# Changing a nanobody against adenylosuccinate synthetase

A tryptophan sits on a helix of bacterial adenylosuccinate synthetase, its broad ring surrounded by charged neighbours. That helical surface and an adjacent strand form the site for our binder, a nanobody. The complexes described here are computer models, and every binding outcome is a prediction drawn from them, not a measurement.

Target sequence: MWFYAVVARYSAMIGGIDRWALMKMDVLDGFETIKVCVAYECDGERIDSVPASISKFARCKPVYEEFKGWNCSTREATSFEELPVQAQKYVRWIEELTRVPVSILSVGPNRTHTIVLDV

Starting nanobody: DVQLVESGGGSVQAGGSLRLSCAASGKTYLILAMGWFRQAPGKEREGVAAGDFVNDRTYYADSVKGRFTVSLDNAENTVYLQMNSLKPEDTALYYCAASTKIIRGPLDPREYDYWGQGTQVTVSS

This is the structural model for those sequences.
Amino acid sequence: MWFYAVVARYSAMIGGIDRWALMKMDVLDGFETIKVCVAYECDGERIDSVPASISKFARCKPVYEEFKGWNCSTREATSFEELPVQAQKYVRWIEELTRVPVSILSVGPNRTHTIVLDV
Amino acid sequence: DVQLVESGGGSVQAGGSLRLSCAASGKTYLILAMGWFRQAPGKEREGVAAGDFVNDRTYYADSVKGRFTVSLDNAENTVYLQMNSLKPEDTALYYCAASTKIIRGPLDPREYDYWGQGTQVTVSS
Repeated sequence: MWFYAVVARYSAMIGGIDRWALMKMDVLDGFETIKVCVAYECDGERIDSVPASISKFARCKPVYEEFKGWNCSTREATSFEELPVQAQKYVRWIEELTRVPVSILSVGPNRTHTIVLDV
Repeated sequence: DVQLVESGGGSVQAGGSLRLSCAASGKTYLILAMGWFRQAPGKEREGVAAGDFVNDRTYYADSVKGRFTVSLDNAENTVYLQMNSLKPEDTALYYCAASTKIIRGPLDPREYDYWGQGTQVTVSS
């Protein structure tokens, strides 16, 4: 399932979310191209926000942007700096799309796969 | 937090080639795009070529299409500009630039927040 930046940004605004935990980044290790929903197309118009109308939102289709994957394992990384450069840029790109910093990353199922970021 | 260093400028005769390099250092994970801009005396700075690290897309000004090639080395956070079939009109100070934000106009200098010192390219007839 792809990340929905538009929904995440909306949720942060109304819910007062000031930090993200990005879980299971290692699931992305094998993808040559990663997709992120960055907008919706609703009634022929591109919108960068979640519409207030539930009926309008139901008519919207996601607009994806593609991100070049890193094509290597992240599970060995114990710090942000040990991530592949493209994975580091992915985290920054998510922060730009959602306007919320990422404070925690997960690159595997165990607690030892948790990377804490300074924010 | 990001520093850019250009190299590869110089003088060449019309029809010649040059290869510019720009290496980024510092917090390079912040860089989402890099590009080349140029400014001739008495003219405004204009976009030449750019690359997007998000999706590996490249962009060119119409005046350089087919002659210049931009390439990205994501692992080294380096951008290159191969300039072939150079013309006297290409004479300018060439700047490397980087954006830490998502850009909409890849050749618009206003979208770039870090700049190099520039490297001179001179093409004699």

Numbering runs sequentially along each chain, without an antibody scheme. At the outset, the nanobody's CDR1 loop meets the target's Phe80, Gln88, Lys89 and Arg92. CDR2 reaches Phe67, Lys68, Gln86, Lys89 and the tryptophan, Trp93, which CDR3 also touches. Each mutant carries one change to the nanobody and is compared with the baseline, the best design so far.

## Ile31Tyr

What does Ile31Tyr do to binding? It leaves predicted binding about the same, so the baseline stands.

This CDR1 residue hydrogen-bonds to the target's Lys89 through its backbone, which tyrosine does equally well. Nearby contacts shuffle: the binder's Leu30 takes over from Tyr29 against the target's Phe80 and Gln88, and binder Asn74 bonds to Lys89 as Thr28 lets go.

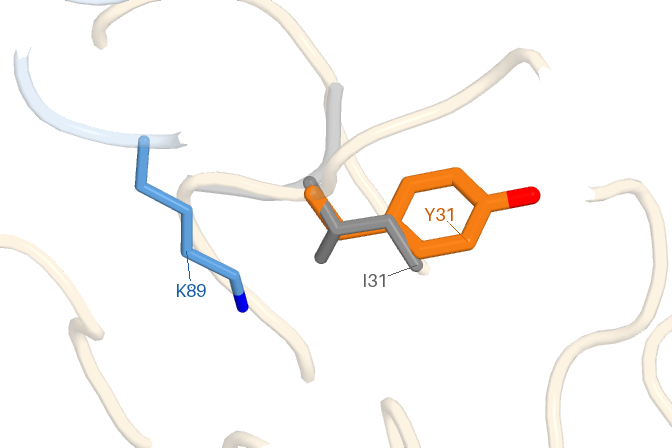
Ile31Tyr beside Lys89, with the old side chain gray, the new one orange and target residues blue. Only one of the repeated predictions is pictured each time, with dashes for its possible hydrogen bonds; the text counts only contacts that most of the models share.

## Phe53Leu

Is the Phe53Leu mutant going to bind worse? Yes, the prediction is worse, and phenylalanine stays.

In CDR2, Phe53 lies against the target's Lys89 and makes a backbone hydrogen bond to Gln86. Leucine keeps the bond but loses the packing, despite a new salt bridge from binder Arg57 to target Glu65. A flat ring may suit lysine's long hydrocarbon stem better.

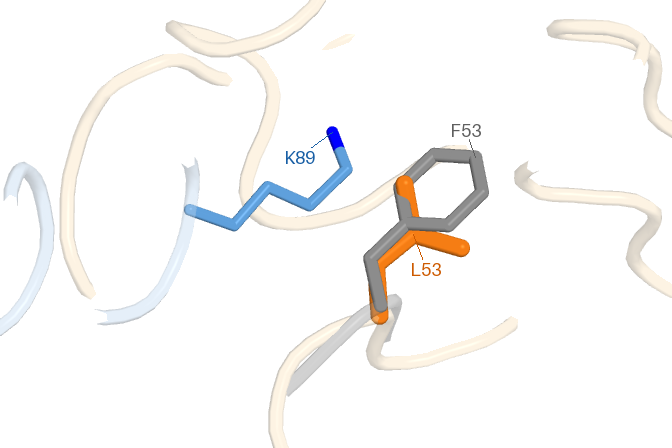
Phe53Leu with the target's Lys89.

## Ile31Val

Keep or toss Ile31Val? Either would do, since modelled binding hardly moves. The baseline retains isoleucine.

Valine is one carbon smaller and preserves the backbone bond to the target's Lys89. That bond apparently asks little of side-chain size.

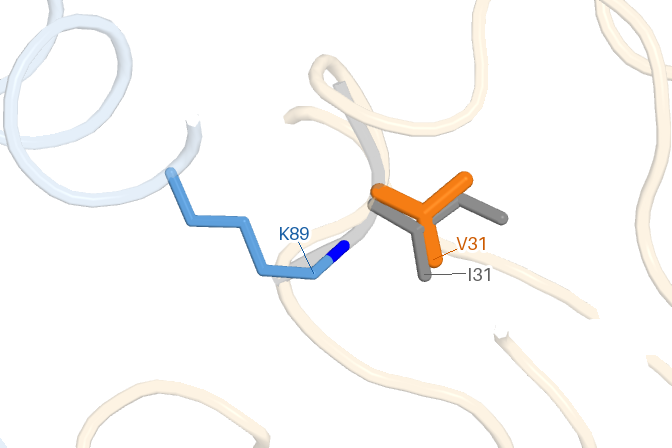
Ile31Val with the target's Lys89.

## Val54Ile

What is the expected outcome of Val54Ile? Probably improved binding, and this mutant becomes the baseline.

Both residues pack from CDR2 against the target's Phe67 and Trp93 and form a backbone-to-backbone hydrogen bond with Lys68. Isoleucine's extra carbon plausibly fills the space by those rings more snugly. Elsewhere, binder Asn55 settles against target Glu66, while Leu30 slips off target Arg92.

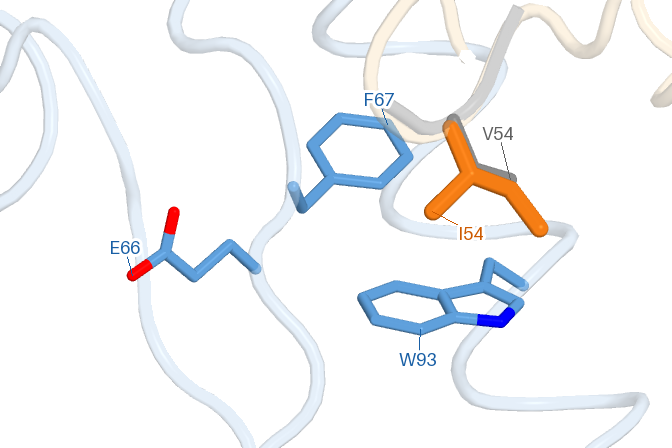
Val54Ile with the target's Glu66, Phe67 and Trp93.

## Tyr29Ser

How would you characterise the effect of Tyr29Ser? It is predicted to be favourable, so serine joins Ile54 in the baseline.

Tyrosine in CDR1 rests on the target's Phe80 and Gln88. Serine still touches both and adds a hydrogen bond to Arg92, perhaps because a short side chain places its hydroxyl better. Binder Leu30 returns to Arg92, although Asn74 stops packing on Lys89 and Thr100 loses a backbone bond to Arg92.

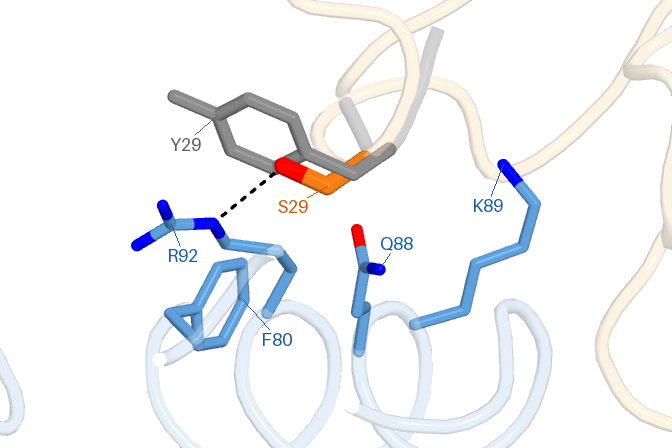
Tyr29Ser with the target's Phe80, Gln88, Lys89 and Arg92.

## Ile31Arg

Would Ile31Arg help or hurt the interaction? It is predicted to hurt badly, and the baseline is unchanged.

Isoleucine supplies a backbone bond to the target's Lys89, but with arginine the model finds no reliable placement for the binder. Since bulky tyrosine was tolerated, charge is the likelier culprit: arginine brings a positive group close to a positive lysine.

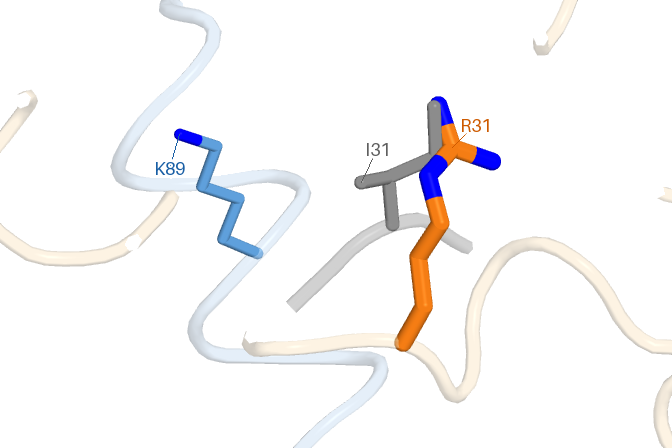
Ile31Arg with the target's Lys89.

## Leu30Tyr

What does Leu30Tyr do to binding? It enhances computed binding and is carried forward.

Leucine in CDR1 packs against the target's Arg92. Tyrosine does so too and adds a hydrogen bond to it. Aromatic rings make good partners for arginine's flat, charged end, so the ring, the bond or both could be responsible.

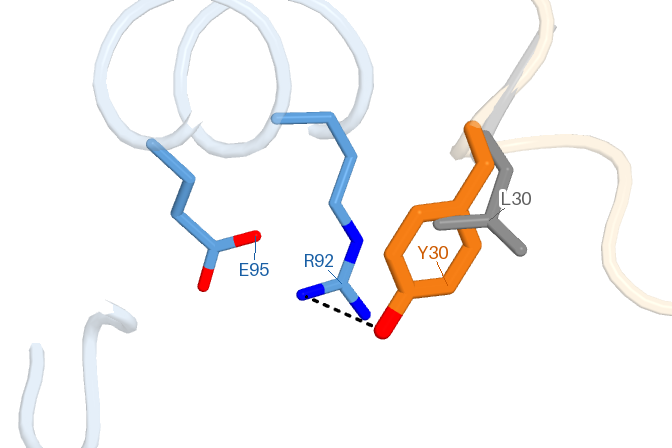
Leu30Tyr with the target's Arg92 and Glu95.

## Thr28Asp

Is Thr28Asp going to bind worse? Yes, far worse in the model, so threonine remains.

You might expect an acid to welcome the target's Lys89. Yet this CDR1 threonine bonds to that lysine through its backbone, and aspartate holds no lasting contact with the target, though binder Asn74 regains its packing on Lys89. Aspartate may disturb the local shape of the loop.

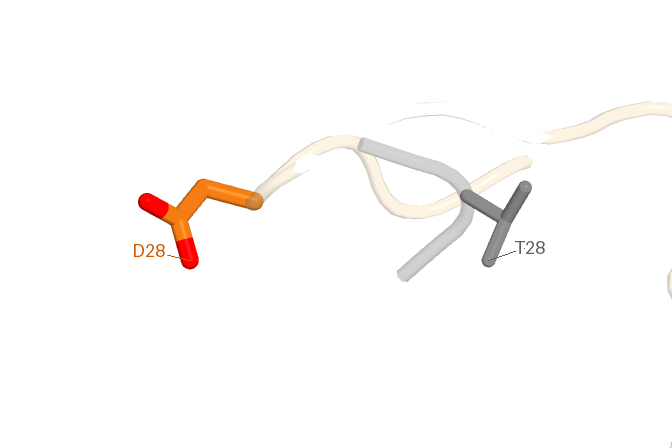
Thr28Asp, with the old binder laid onto the new pose.

## Phe53Pro

Keep or toss Phe53Pro? Toss it, because predicted binding worsens.

Proline retains both the backbone bond to the target's Gln86 and the packing on Lys89. Binder Asn55 gains a hydrogen bond to target Glu65, but Asp52 also comes near that glutamate, putting like charges together. Repulsion may contribute, although the shared feature of leucine and proline here is the missing aromatic ring.

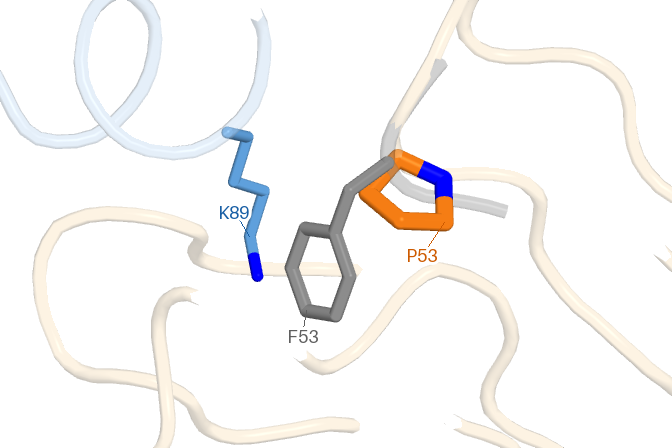
Phe53Pro with the target's Lys89.

## Ile54Phe

What should we expect from Ile54Phe? Probably greatly diminished binding, so isoleucine stays.

Phenylalanine keeps the contacts with the target's Phe67, Trp93 and Lys68 and even reaches Glu65. The contacts alone do not explain the drop. One possibility is that a space suited to valine or isoleucine cannot comfortably take a rigid ring.

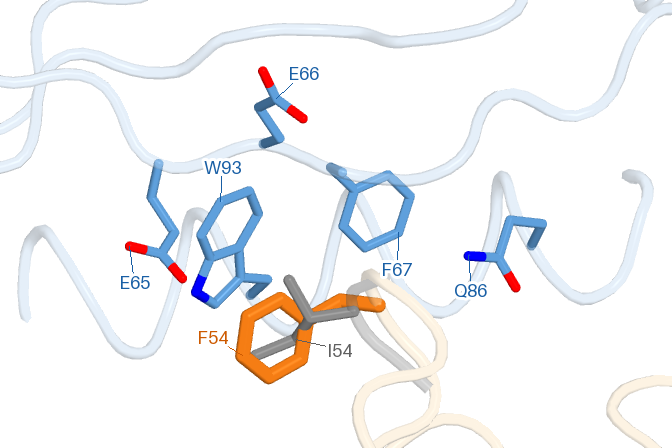
Ile54Phe with the target's Glu65, Glu66, Phe67, Gln86 and Trp93.

## Ser29Tyr

How would you describe the effect of Ser29Tyr? It is unfavourable for modelled binding, and serine is retained.

In this baseline, serine touches the target's Phe80 and hydrogen-bonds to Arg92. Restoring tyrosine gives packing on Phe80 and Gln88, but neither it nor binder Tyr30 now hydrogen-bonds to Arg92. Serine is thus preferred with either leucine or tyrosine next door.

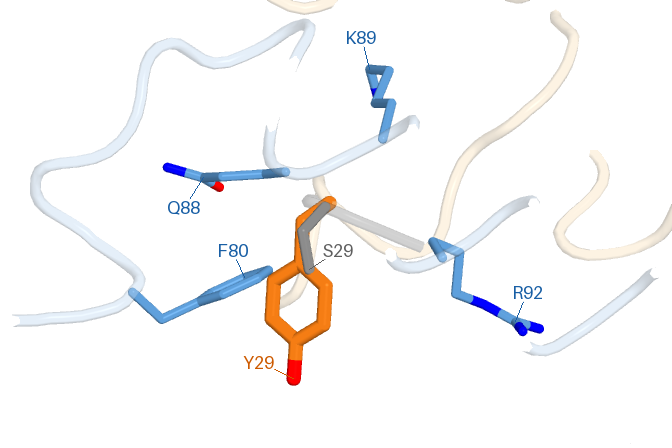
Ser29Tyr with the target's Phe80, Gln88, Lys89 and Arg92.

## Tyr30Phe

Would Tyr30Phe help or hurt? Neither, really, according to the prediction, so the baseline keeps tyrosine.

Removing the hydroxyl removes the hydrogen bond to the target's Arg92 while preserving the packing. This suggests that tyrosine's advantage over leucine comes mainly from its ring.

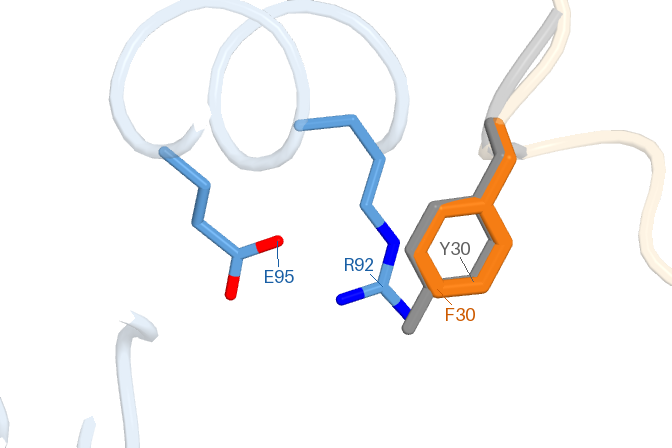
Tyr30Phe with the target's Arg92 and Glu95.

## Leu32Val

What does Leu32Val do to binding? It severely impairs predicted binding and is dropped.

In the baseline, this CDR1 leucine packs against the target's Trp93 and Glu96. Valine makes no consistent contact with the target. It is hydrophobic too, but probably too short to reach the tryptophan.

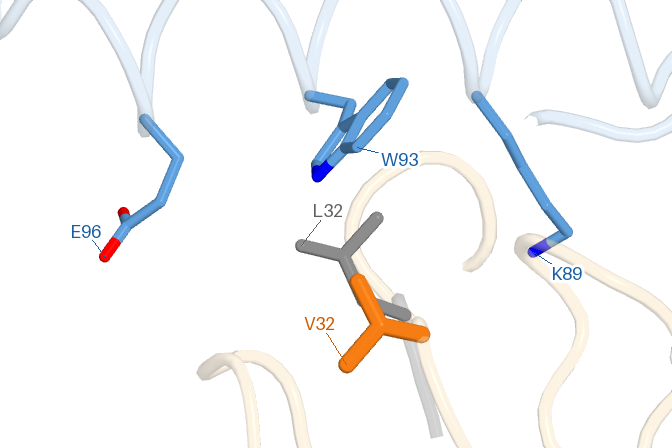
Leu32Val with the target's Lys89, Trp93 and Glu96.

## Asn55Ser

Is the Asn55Ser mutant going to bind worse? No, it is expected to bind about equally, and asparagine stays.

Both small polar residues only graze the target's Glu66 and Lys68 from CDR2, so there seems little to gain or lose.

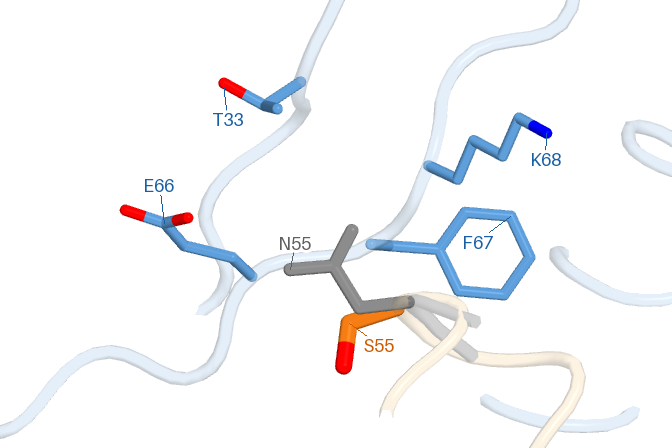
Asn55Ser with the target's Thr33, Glu66, Phe67 and Lys68.

## Leu32Glu

Keep or toss Leu32Glu? Toss it, as computed binding worsens sharply.

Leucine's packing on the target's Trp93 and Glu96 gives way to a complex that cannot be modelled with confidence. Glutamate would put a negative charge beside Glu96 and a polar group against the ring. Together with valine, it suggests that this position needs both reach and hydrophobic character.

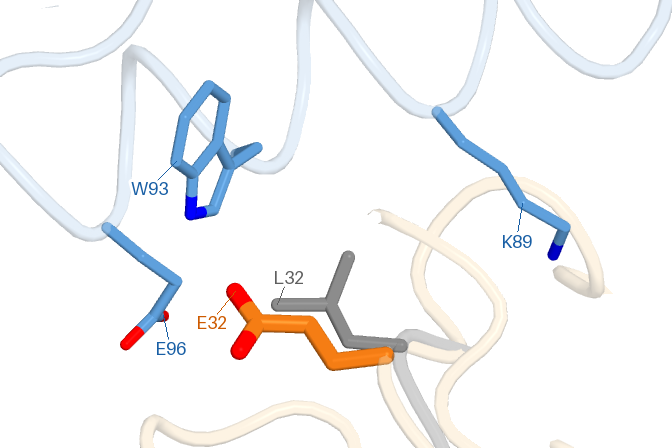
Leu32Glu laid onto the earlier design's pose, with the target's Lys89, Trp93 and Glu96.

## The resulting design

The best design combines Val54Ile, Tyr29Ser and Leu30Tyr. It is predicted to bind far better than the starting nanobody, with a confidently modelled interface.

Final nanobody: DVQLVESGGGSVQAGGSLRLSCAASGKTSYILAMGWFRQAPGKEREGVAAGDFINDRTYYADSVKGRFTVSLDNAENTVYLQMNSLKPEDTALYYCAASTKIIRGPLDPREYDYWGQGTQVTVSS

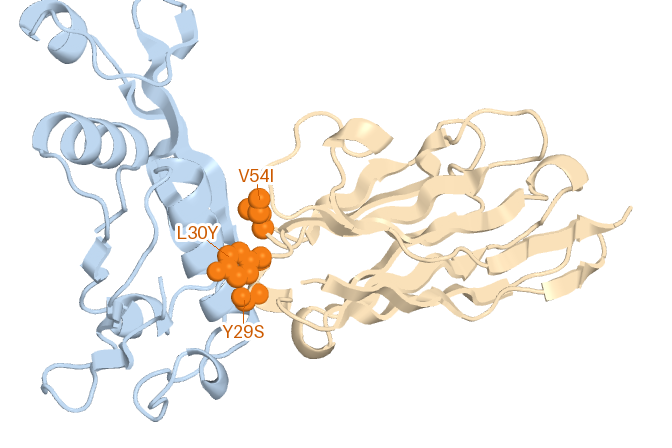
The whole final complex, with the target pale blue, the binder pale orange and side chains that differ from the start as orange spheres.

## What this target wants

Around the target's Trp93, the predictions favour hydrophobic side chains of the right size: leucine at binder position 32 and isoleucine at 54, which also meets Phe67. Binder Ile102 packs here as well, though it was never varied. At the target's Arg92, they favour a small hydrogen-bonding serine at binder position 29 and an aromatic ring at 30, with the ring's hydroxyl optional.

Along the target's Lys89, the models prefer binder Phe53 for packing and Thr28 for its backbone bond. Position 31 accepts isoleucine, valine or tyrosine, and peripheral position 55 accepts asparagine or serine. The final model also has untested polar links: salt bridges from binder Asp56 and Arg57 to target Lys68 and Glu65, and hydrogen bonds from framework Asn74 and Asn77 to target Gln86 and Lys89.

The predictions argue against the charges tried at binder positions 28, 31 and 32, a shorter side chain at 32, a bulky ring at 29 or 54, and giving up the aromatic ring at 53.